Q: What surface of the target does this antibody Fv cover?

A: The target is a KARI N-terminal Rossmann domain-containing protein from Effusibacillus, and the modelled site spans beta strands and the neighbouring helices and loops. All structures and binding effects here are computed rather than measured, and may be mistaken.

Q: The target sequence is: MGDFAELKGKTVALLGYDNIAIEQAKKLRELGIKVIIGVREGWNEEAAKQDGFQVFNLHEAVAQADIIQVW

The starting design is: VH: QVHLEESGGGLVKPGGSLRLSCVASGFPFSKKAMSWIRQAPGKGLEWLSYISRKGDKVSNADSMKGRFTISRDNARSSLYLQVHSLRVEDTAVYYCARVVRLFGSGNIFFLHWGQGTLVTVSS VL: QSALTQPPSASGTPGQRVTISCSGSSSNIGSNPVHWYQQLPGTAPKLLIYSDSLRHSGVPDRFSGSRSGTSASLAISGLRSEDEADYYCAALDVGTNEDVFGTGTKVTVL

Backbone model:
């Protein structure tokens, strides 16, 4: 719980995705943290969109982020 | 278009003071952490200071403690560095930069840079 | 503030591959990802590579980065005259809790 307190009010970008990255995204969203997903164009983005996340290319995700996590 | 514009540099004698400014546009400045970095003529880059988006958390290089104060005015989209007790070795170009942080550590990188403002400390 | 060690210069002819080393310690590169900045003559630095190997927007794929142990490396393949610049690595040092830059490498295209 305390490990995520510093993320409150910030935009977190998860760069790359797999089932583990998406599960991390869902956990952060449950904690009320704004999460965006950064992936290469055309690569596995549809699963993240179906889970309700905004998806951007890597460049756009980094430009919006306060914090990034690389998977 | 993201733009960072530093100003307030100039020629100053040792022991003097300056206030450096950085005006931001093209991104939500009030939502982003910022840093100052400097570069002495012909030398490398030196990180000086970090300020959180709200201004409530500040981190300074040990070499700058007591003489440099970072601050921000989010209403004016402006970042400041107050420099006191200037020495000849403080002669440098001073850059402001937008910070992005890596999760799980204090590790950061500087996504956007201004063009810099020159401070020359000479008697 | 300690610095990460880079060779002062590197050179190649157009089309060649140039590598730039960045050497640190367990408290910086050994513990944290490395970032790279390019500084063209007379200009401000700009982000080139972040988090060891991710290219910033607009950076061609002939630039690549890697990190292993307490060292990192930037490679420029297909060297071009516009690559002539100073290159700096950077990382957090957990011992000092400060961001440290490398000493810088001037790349010359012959």
């Amino acid at each position: 719980m305390g490990d995520f307190a510093e993320l409150k009010g910030k935009t977190v970008a998860l760069l790359g995705y797999d089932n583990i990255a998406i599960e991390q995204a869902k956990k952060l969203r449950e904690l009320g943290i704004k999460v965006i997903i950064g992936v290469r164009e055309g690569w596995n983005e549809e699963a993240a969109k179906q889970d309700g996340f905004q998806v951007f290319n890597l460049h756009e995700a980094v430009a919006q982020a306060d914090i990034i996590q690389v998977w | 278009q993201v733009h960072l514009e530093e100003s307030g540099g100039g020629l100053v004698k040792p022991g003097g003071s300056l206030r450096l400014s950085c005006v931001a546009s093209g991104f939500p400045f009030s939502k982003k952490a910022m840093s100052w970095i400097r570069q002495a003529p012909g030398k490398g880059l030196e990180w000086l200071s970090y300020i959180s988006r709200k201004g409530d958390k500040v981190s300074n290089a040990d070499s700058m403690k007591g003489r440099f104060t970072i601050s921000r005015d989010n209403a004016r989209s402006s970042l400041y560095l107050q420099v006191h007790s200037l020495r000849v070795e403080d002669t440098a170009v001073y850059y402001c930069a937008r910070v992005v942080r890596l999760f799980g550590s204090g590790n950061i990188f500087f996504l956007h840079w201004g063009q810099g403002t020159l401070v020359t400390v000479s008697s | 503030q300690s610095a990460l060690t880079q060779p002062p210069s590197a050179s190649g002819t157009p089309g060649q591959r140039v590598t730039i080393s960045c050497s640190g310690s367990s408290s910086n590169i050994g513990s944290n990802p490395v970032h790279w900045y390019q500084q063209l003559p007379g200009t401000a630095p700009k982000l080139l590579i972040y988090s060891d190997s991710l290219r910033h927007s607009g950076v061609p794929d002939r630039f690549s980065g890697s990190r292993s142990g307490t060292s990192a490396s930037l490679a420029i393949s297909g060297l071009r005259s516009e690559d002539e610049a100073d290159y700096y690595c950077a990382a957090l040092d957990v011992g000092t809790n400060e961001d440290v830059f490398g000493t810088g490498t001037k790349v010359t295209v012959l």

How are residues labelled?

A: H: and L: mark the binder's heavy and light chains, and target residues have no prefix. Numbering is sequential along each chain.

Q: The start has no reliable pose, so its residues have no assignable contacts. Does the first step, H:Leu102Asp/L:Tyr50Phe, in CDR-H3 and the light framework, lose affinity?

A: Yes, predicted affinity is lost. The pose stays uncertain, and the start remains the working design.

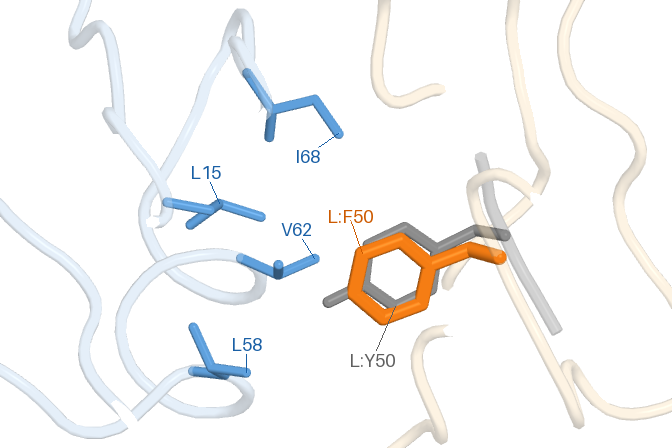
L:Tyr50Phe, with the old side chain gray, the new one orange, and target Leu15, Leu58, Val62 and Ile68 blue. The close-ups each come from a single predicted structure, whose polar contacts are dashed; the text counts only contacts that most of the models share.

Q: Does H:Arg101Tyr/H:Leu111Ile/L:Ser57Leu, in CDR-H3 and CDR-L2, improve on the working design?

A: No, predicted binding declines, with no dependable pose to explain why.

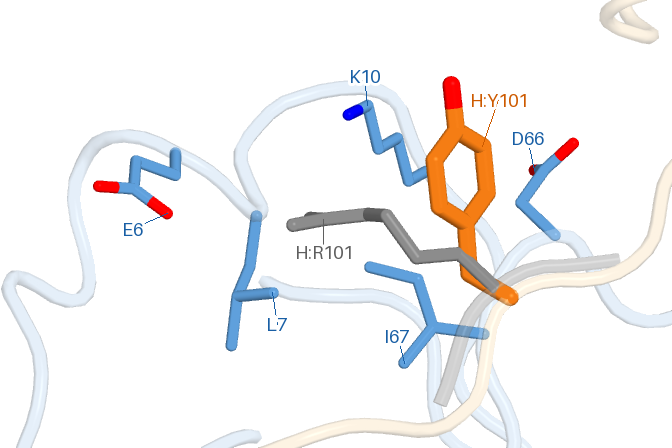
H:Arg101Tyr with target Glu6, Lys10, Asp66 and Ile67.

Q: What is the expected effect of H:Arg101Lys/H:Phe103Tyr/H:Leu111Asn, all in CDR-H3?

A: It is expected to diminish binding. The binder's placement is still unresolved.

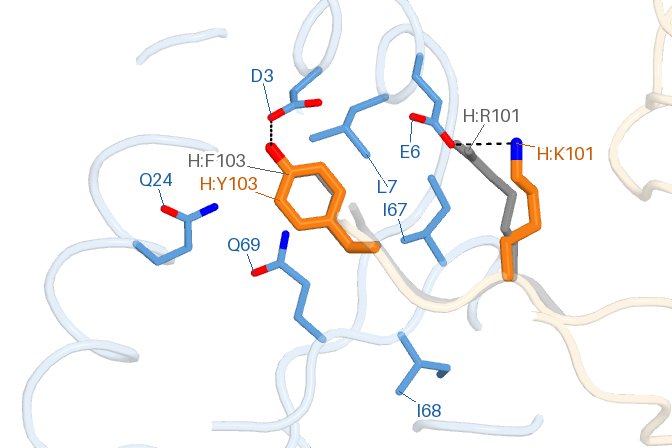
H:Arg101Lys/H:Phe103Tyr with target Glu6, Leu7, Ile67 and Gln69.

Q: Does H:Lys32Met/H:Val100Leu/H:Leu111Tyr, in CDR-H1 and CDR-H3, leave binding unchanged?

A: No, computed binding goes down, again without trustworthy contacts to interpret.

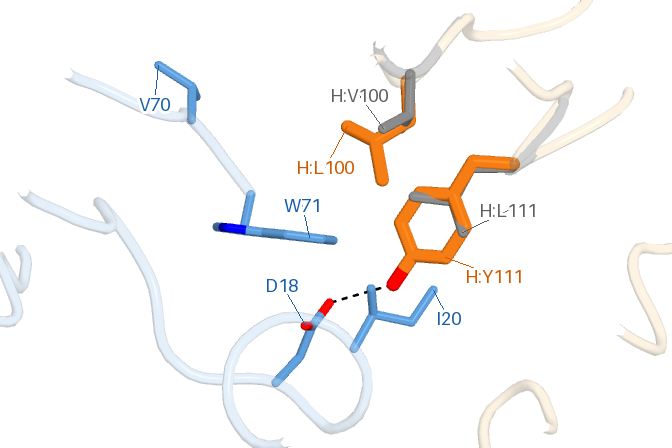
H:Val100Leu/H:Leu111Tyr, the old binder overlaid on the new pose, with target Asp18, Ile20, Val70 and Trp71.

Q: Does H:Arg101Ser/L:Leu54Lys/L:Ser57Leu, in CDR-H3 and CDR-L2, lose affinity?

A: Yes, modelled affinity falls, and no clear pose emerges. None of the edits so far is kept.

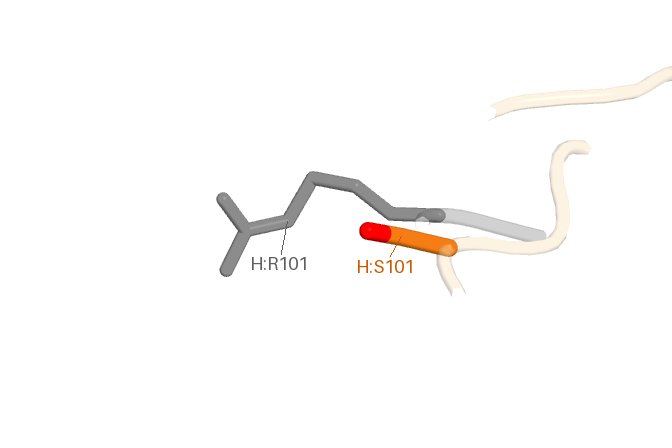
H:Arg101Ser, the old binder overlaid on the new pose, with no target residue near enough to draw.

Q: Does L:Arg55Gln/L:His56Asn/L:Asp99Gln, which puts neutral amides in CDR-L2 and CDR-L3, improve binding?

A: Yes, predicted binding improves greatly, and this becomes the working design. A credible pose appears, yet none of the new residues touches the target consistently. The benefit may be indirect, and this step cannot say which edit supplies it.

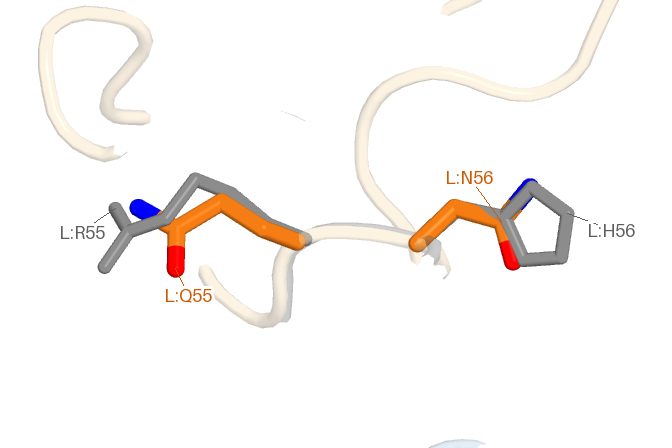
L:Arg55Gln/L:His56Asn, with no target residue near enough to draw.

Q: H:Arg98 hydrogen-bonds to the backbone of Ala63 and Ala65, and L:Leu54 rests against Val70. H:Arg101 forms a salt bridge with Glu6 near Lys10, lies against Ile67, and pairs its backbone with Asp66 and Ile68. What is expected of H:Arg98Met/H:Arg101Lys/L:Leu54Phe?

A: It is expected to weaken binding. H:Met98 loses the hydrogen bonds, and H:Lys101 keeps the salt bridge but lets go of Asp66 and Ile67. The H:Lys32 hydrogen bond shifts from the Gln64 backbone to Ala65. L:Phe54 adds packing with Arg40 and Leu58, apparently too little to compensate.

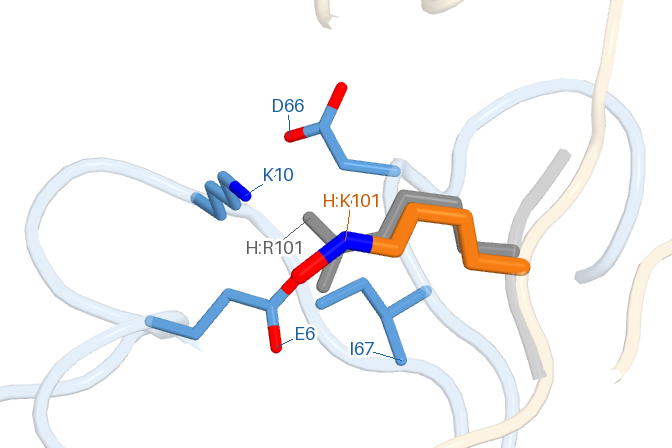
H:Arg101Lys with target Glu6, Lys10, Asp66 and Ile67.

Q: H:Val100 touches Ile68, H:Arg101 pairs with Glu6, and L:Tyr50 covers Val62 and Ile68. Does H:Val100Tyr/H:Arg101Val/L:Tyr50Trp leave binding unchanged?

A: No, predicted binding drops sharply, and the pose becomes unreliable. Larger rings may crowd Ile68, and valine cannot form a salt bridge, but these effects cannot be separated.

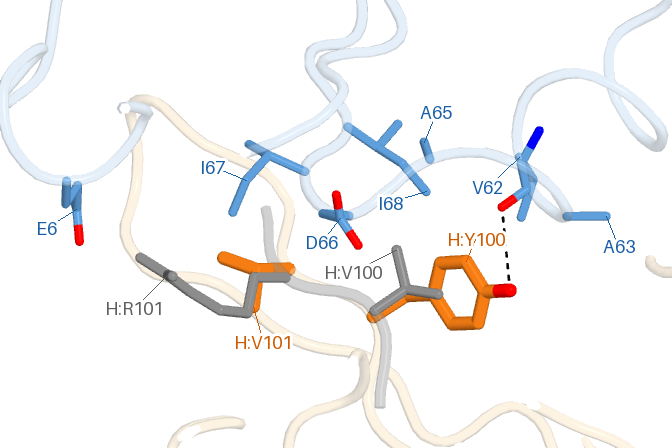
H:Val100Tyr/H:Arg101Val with target Glu6, Val62, Asp66 and Ile68.

Q: H:Arg98 holds the target backbone at Ala63 and Ala65, while L:Ser57 meets His59. Does H:Arg98Met/L:Ser57Leu lose affinity?

A: Yes, computed affinity is lost. L:Leu57 still meets His59, but H:Met98 has no lasting contact. H:Arg101 loses its Asp66 backbone bond and H:Leu111 leaves Val62, while H:Lys32 shifts to Ala65 and H:Arg53 gains a salt bridge with Asp66. Both H:Met98 variants fare worse, suggesting that arginine's hydrogen-bond donors matter, although neither isolates that edit.

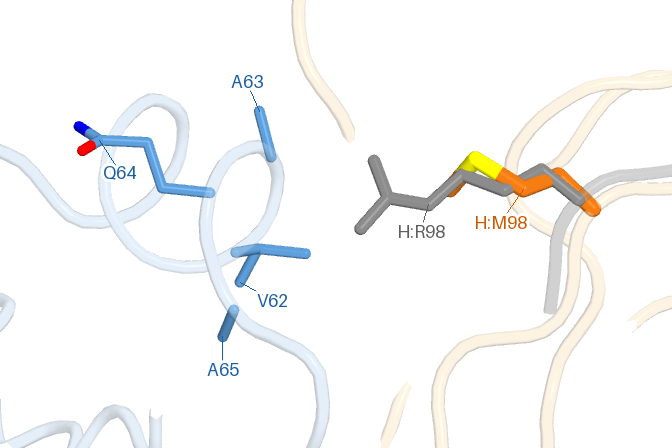
H:Arg98Met with target Val62, Ala63, Gln64 and Ala65.

Q: H:Lys32 bonds to the Gln64 backbone and forms a salt bridge with Asp66, and L:Tyr50 lies on Val62 and Ile68. Does H:Lys32Asn/L:Tyr50Met improve binding?

A: No, modelled binding declines steeply, leaving no dependable pose. Asparagine lacks lysine's charge and reach, and methionine lacks tyrosine's flat ring. Either loss could be responsible.

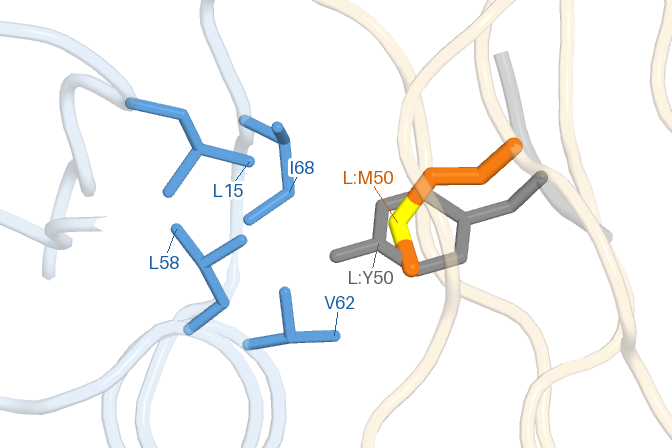
L:Tyr50Met with target Leu15, Leu58, Val62 and Ile68.

Q: In CDR-H3, H:Phe103 nestles against Leu7, Ile67 and Gln69 and pairs its backbone with Ile68, while H:Phe109 contacts Val62 and Ile68. What should H:Phe103Leu/H:Phe109Leu do?

A: It is expected to have about no effect, and is not kept. H:Leu103 preserves that position's contacts, so a ring seems unnecessary there. H:Leu109 only grazes Ile68.

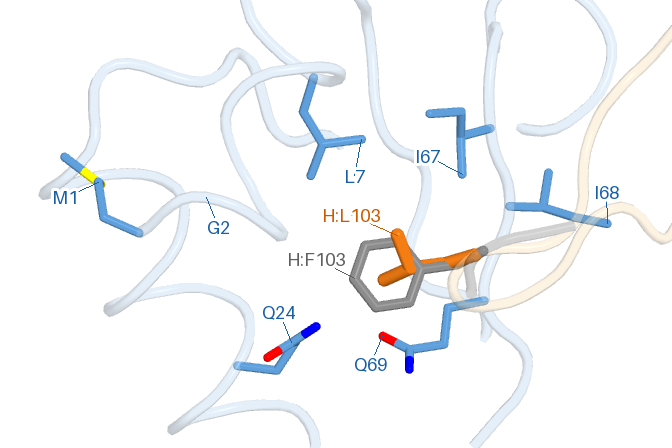
H:Phe103Leu with target Leu7, Ile67, Ile68 and Gln69.

Q: H:Arg53 in CDR-H2 bonds to the backbone of Lys8 and Gly9 and leans on Lys10. Does H:Arg53Phe/H:Phe103Leu/H:Phe109Ile, which also replaces those same phenylalanines, leave binding unchanged?

A: Yes, predicted binding is essentially unchanged, and the working design stays. H:Phe53 keeps only the Lys10 contact, H:Leu103 adds Met1, and H:Ile109 just brushes Val62 and Ile68. The H:Arg53 hydrogen bonds appear dispensable.

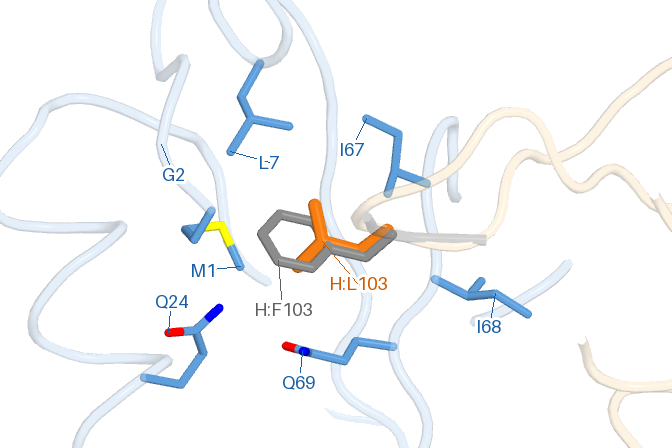
H:Phe103Leu with target Met1, Leu7, Ile67 and Gln69.

Q: Starting from those same contacts, does H:Arg53Gln/H:Phe103Leu lose affinity?

A: No, it gains predicted affinity, and both edits carry forward. H:Gln53 touches Lys10 without the backbone bonds, and H:Leu103 retains phenylalanine's partners. Removing a positive charge beside Lys10 may help, or leucine may fit better. The previous step has both features too, but its thinner packing at H:109 may cancel the gain.

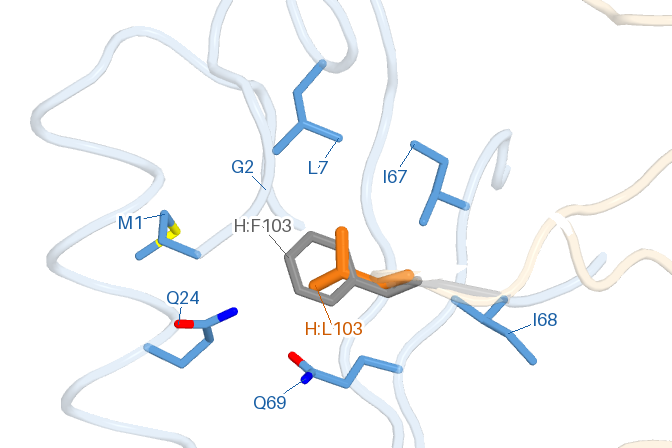
H:Phe103Leu with target Leu7, Gln24, Ile67 and Gln69.

Q: L:Gln55 and L:Asn56 now skim His59. Does reverting them, with L:Gln55Arg/L:Asn56His, improve binding?

A: No, computed binding is on a par, so the amides stay. Neither restored residue holds a target contact. This points to L:Asp99Gln as the likely source of the earlier large gain, though the heavy chain has changed since.

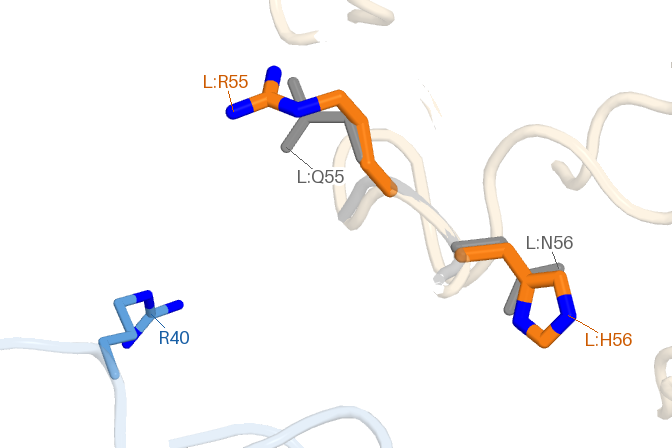
L:Gln55Arg/L:Asn56His with target Arg40.

Q: L:Leu54 touches Val70, whereas H:Gly106 in CDR-H3 and L:Leu92 in CDR-L3 have no stable target partners. What is the expected effect of H:Gly106Asn/L:Leu54Glu/L:Leu92His?

A: It is expected to enhance binding, and all three edits join the working design. L:Glu54 keeps the Val70 contact and adds a salt bridge with Arg40. That charge pairing is the likeliest reason, although the other two residues, still without steady contacts, could help indirectly.

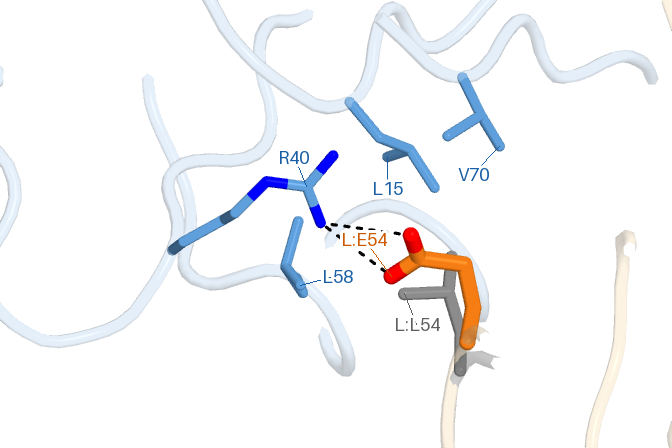
L:Leu54Glu with target Leu15, Arg40, Leu58 and Val70.

Q: H:Leu111 sits against Val62, L:Ser51 in CDR-L2 grazes Val70, and L:Glu54 engages Arg40 and Val70. Does H:Leu111Ile/L:Ser51Thr/L:Glu54Trp leave binding unchanged?

A: No, predicted binding goes down, and the edits are dropped. H:Ile111 keeps Val62, L:Thr51 settles against Val70, and L:Trp54 spreads over Leu15, Arg40, Leu58 and Val70. The extra packing apparently fails to replace the lost salt bridge.

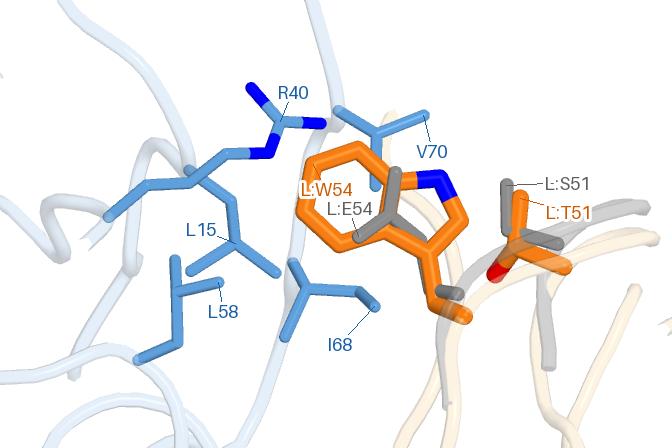
L:Ser51Thr/L:Glu54Trp with target Leu15, Arg40, Leu58 and Val70.

Q: Which design is best overall?

A: The one carrying H:Arg53Gln/H:Phe103Leu/H:Gly106Asn and L:Leu54Glu/L:Arg55Gln/L:His56Asn/L:Leu92His/L:Asp99Gln. It is predicted to bind far better than the start, with moderate confidence in its interface.

Its sequence is: VH: QVHLEESGGGLVKPGGSLRLSCVASGFPFSKKAMSWIRQAPGKGLEWLSYISQKGDKVSNADSMKGRFTISRDNARSSLYLQVHSLRVEDTAVYYCARVVRLLGSNNIFFLHWGQGTLVTVSS VL: QSALTQPPSASGTPGQRVTISCSGSSSNIGSNPVHWYQQLPGTAPKLLIYSDSEQNSGVPDRFSGSRSGTSASLAISGLRSEDEADYYCAAHDVGTNEQVFGTGTKVTVL

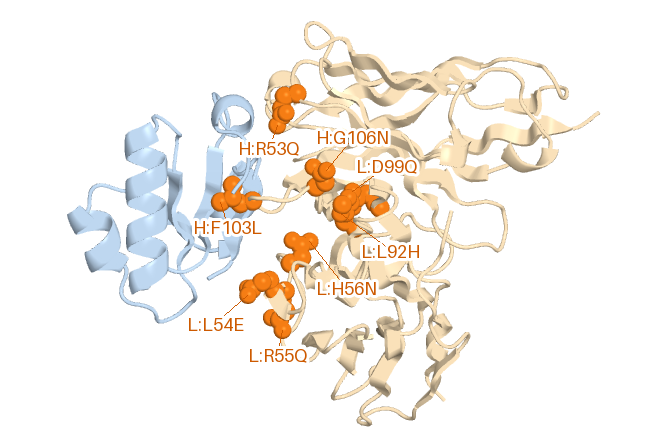
The whole final complex, with the target pale blue, the binder pale orange, and side chains that differ from the start as orange spheres.

Q: What does this target want from a binder?

A: The predictions favor a CDR-H3 that pairs its backbone with Asp66 and Ile68 through H:101 and H:103. Hydrophobic side chains at H:Val100, H:Leu102, H:Phe109, H:Leu111 and L:Tyr50 cover the patch formed by Val62 and Ile68, and leucine suffices at H:103.

Around that core they favor complementary charges: H:Lys32 for Asp66, H:Arg101 for Glu6, and L:Glu54 for Arg40. They also favor H:Arg98 bonding to the target backbone, and neutral glutamine both at H:53, beside Lys10, and at L:99, which has no direct contact.

They disfavor aromatic bulk at L:54, methionine at H:98, and especially the combinations that replace L:Tyr50 while removing a salt bridge. Since the edits come in groups, each single-position preference remains an inference.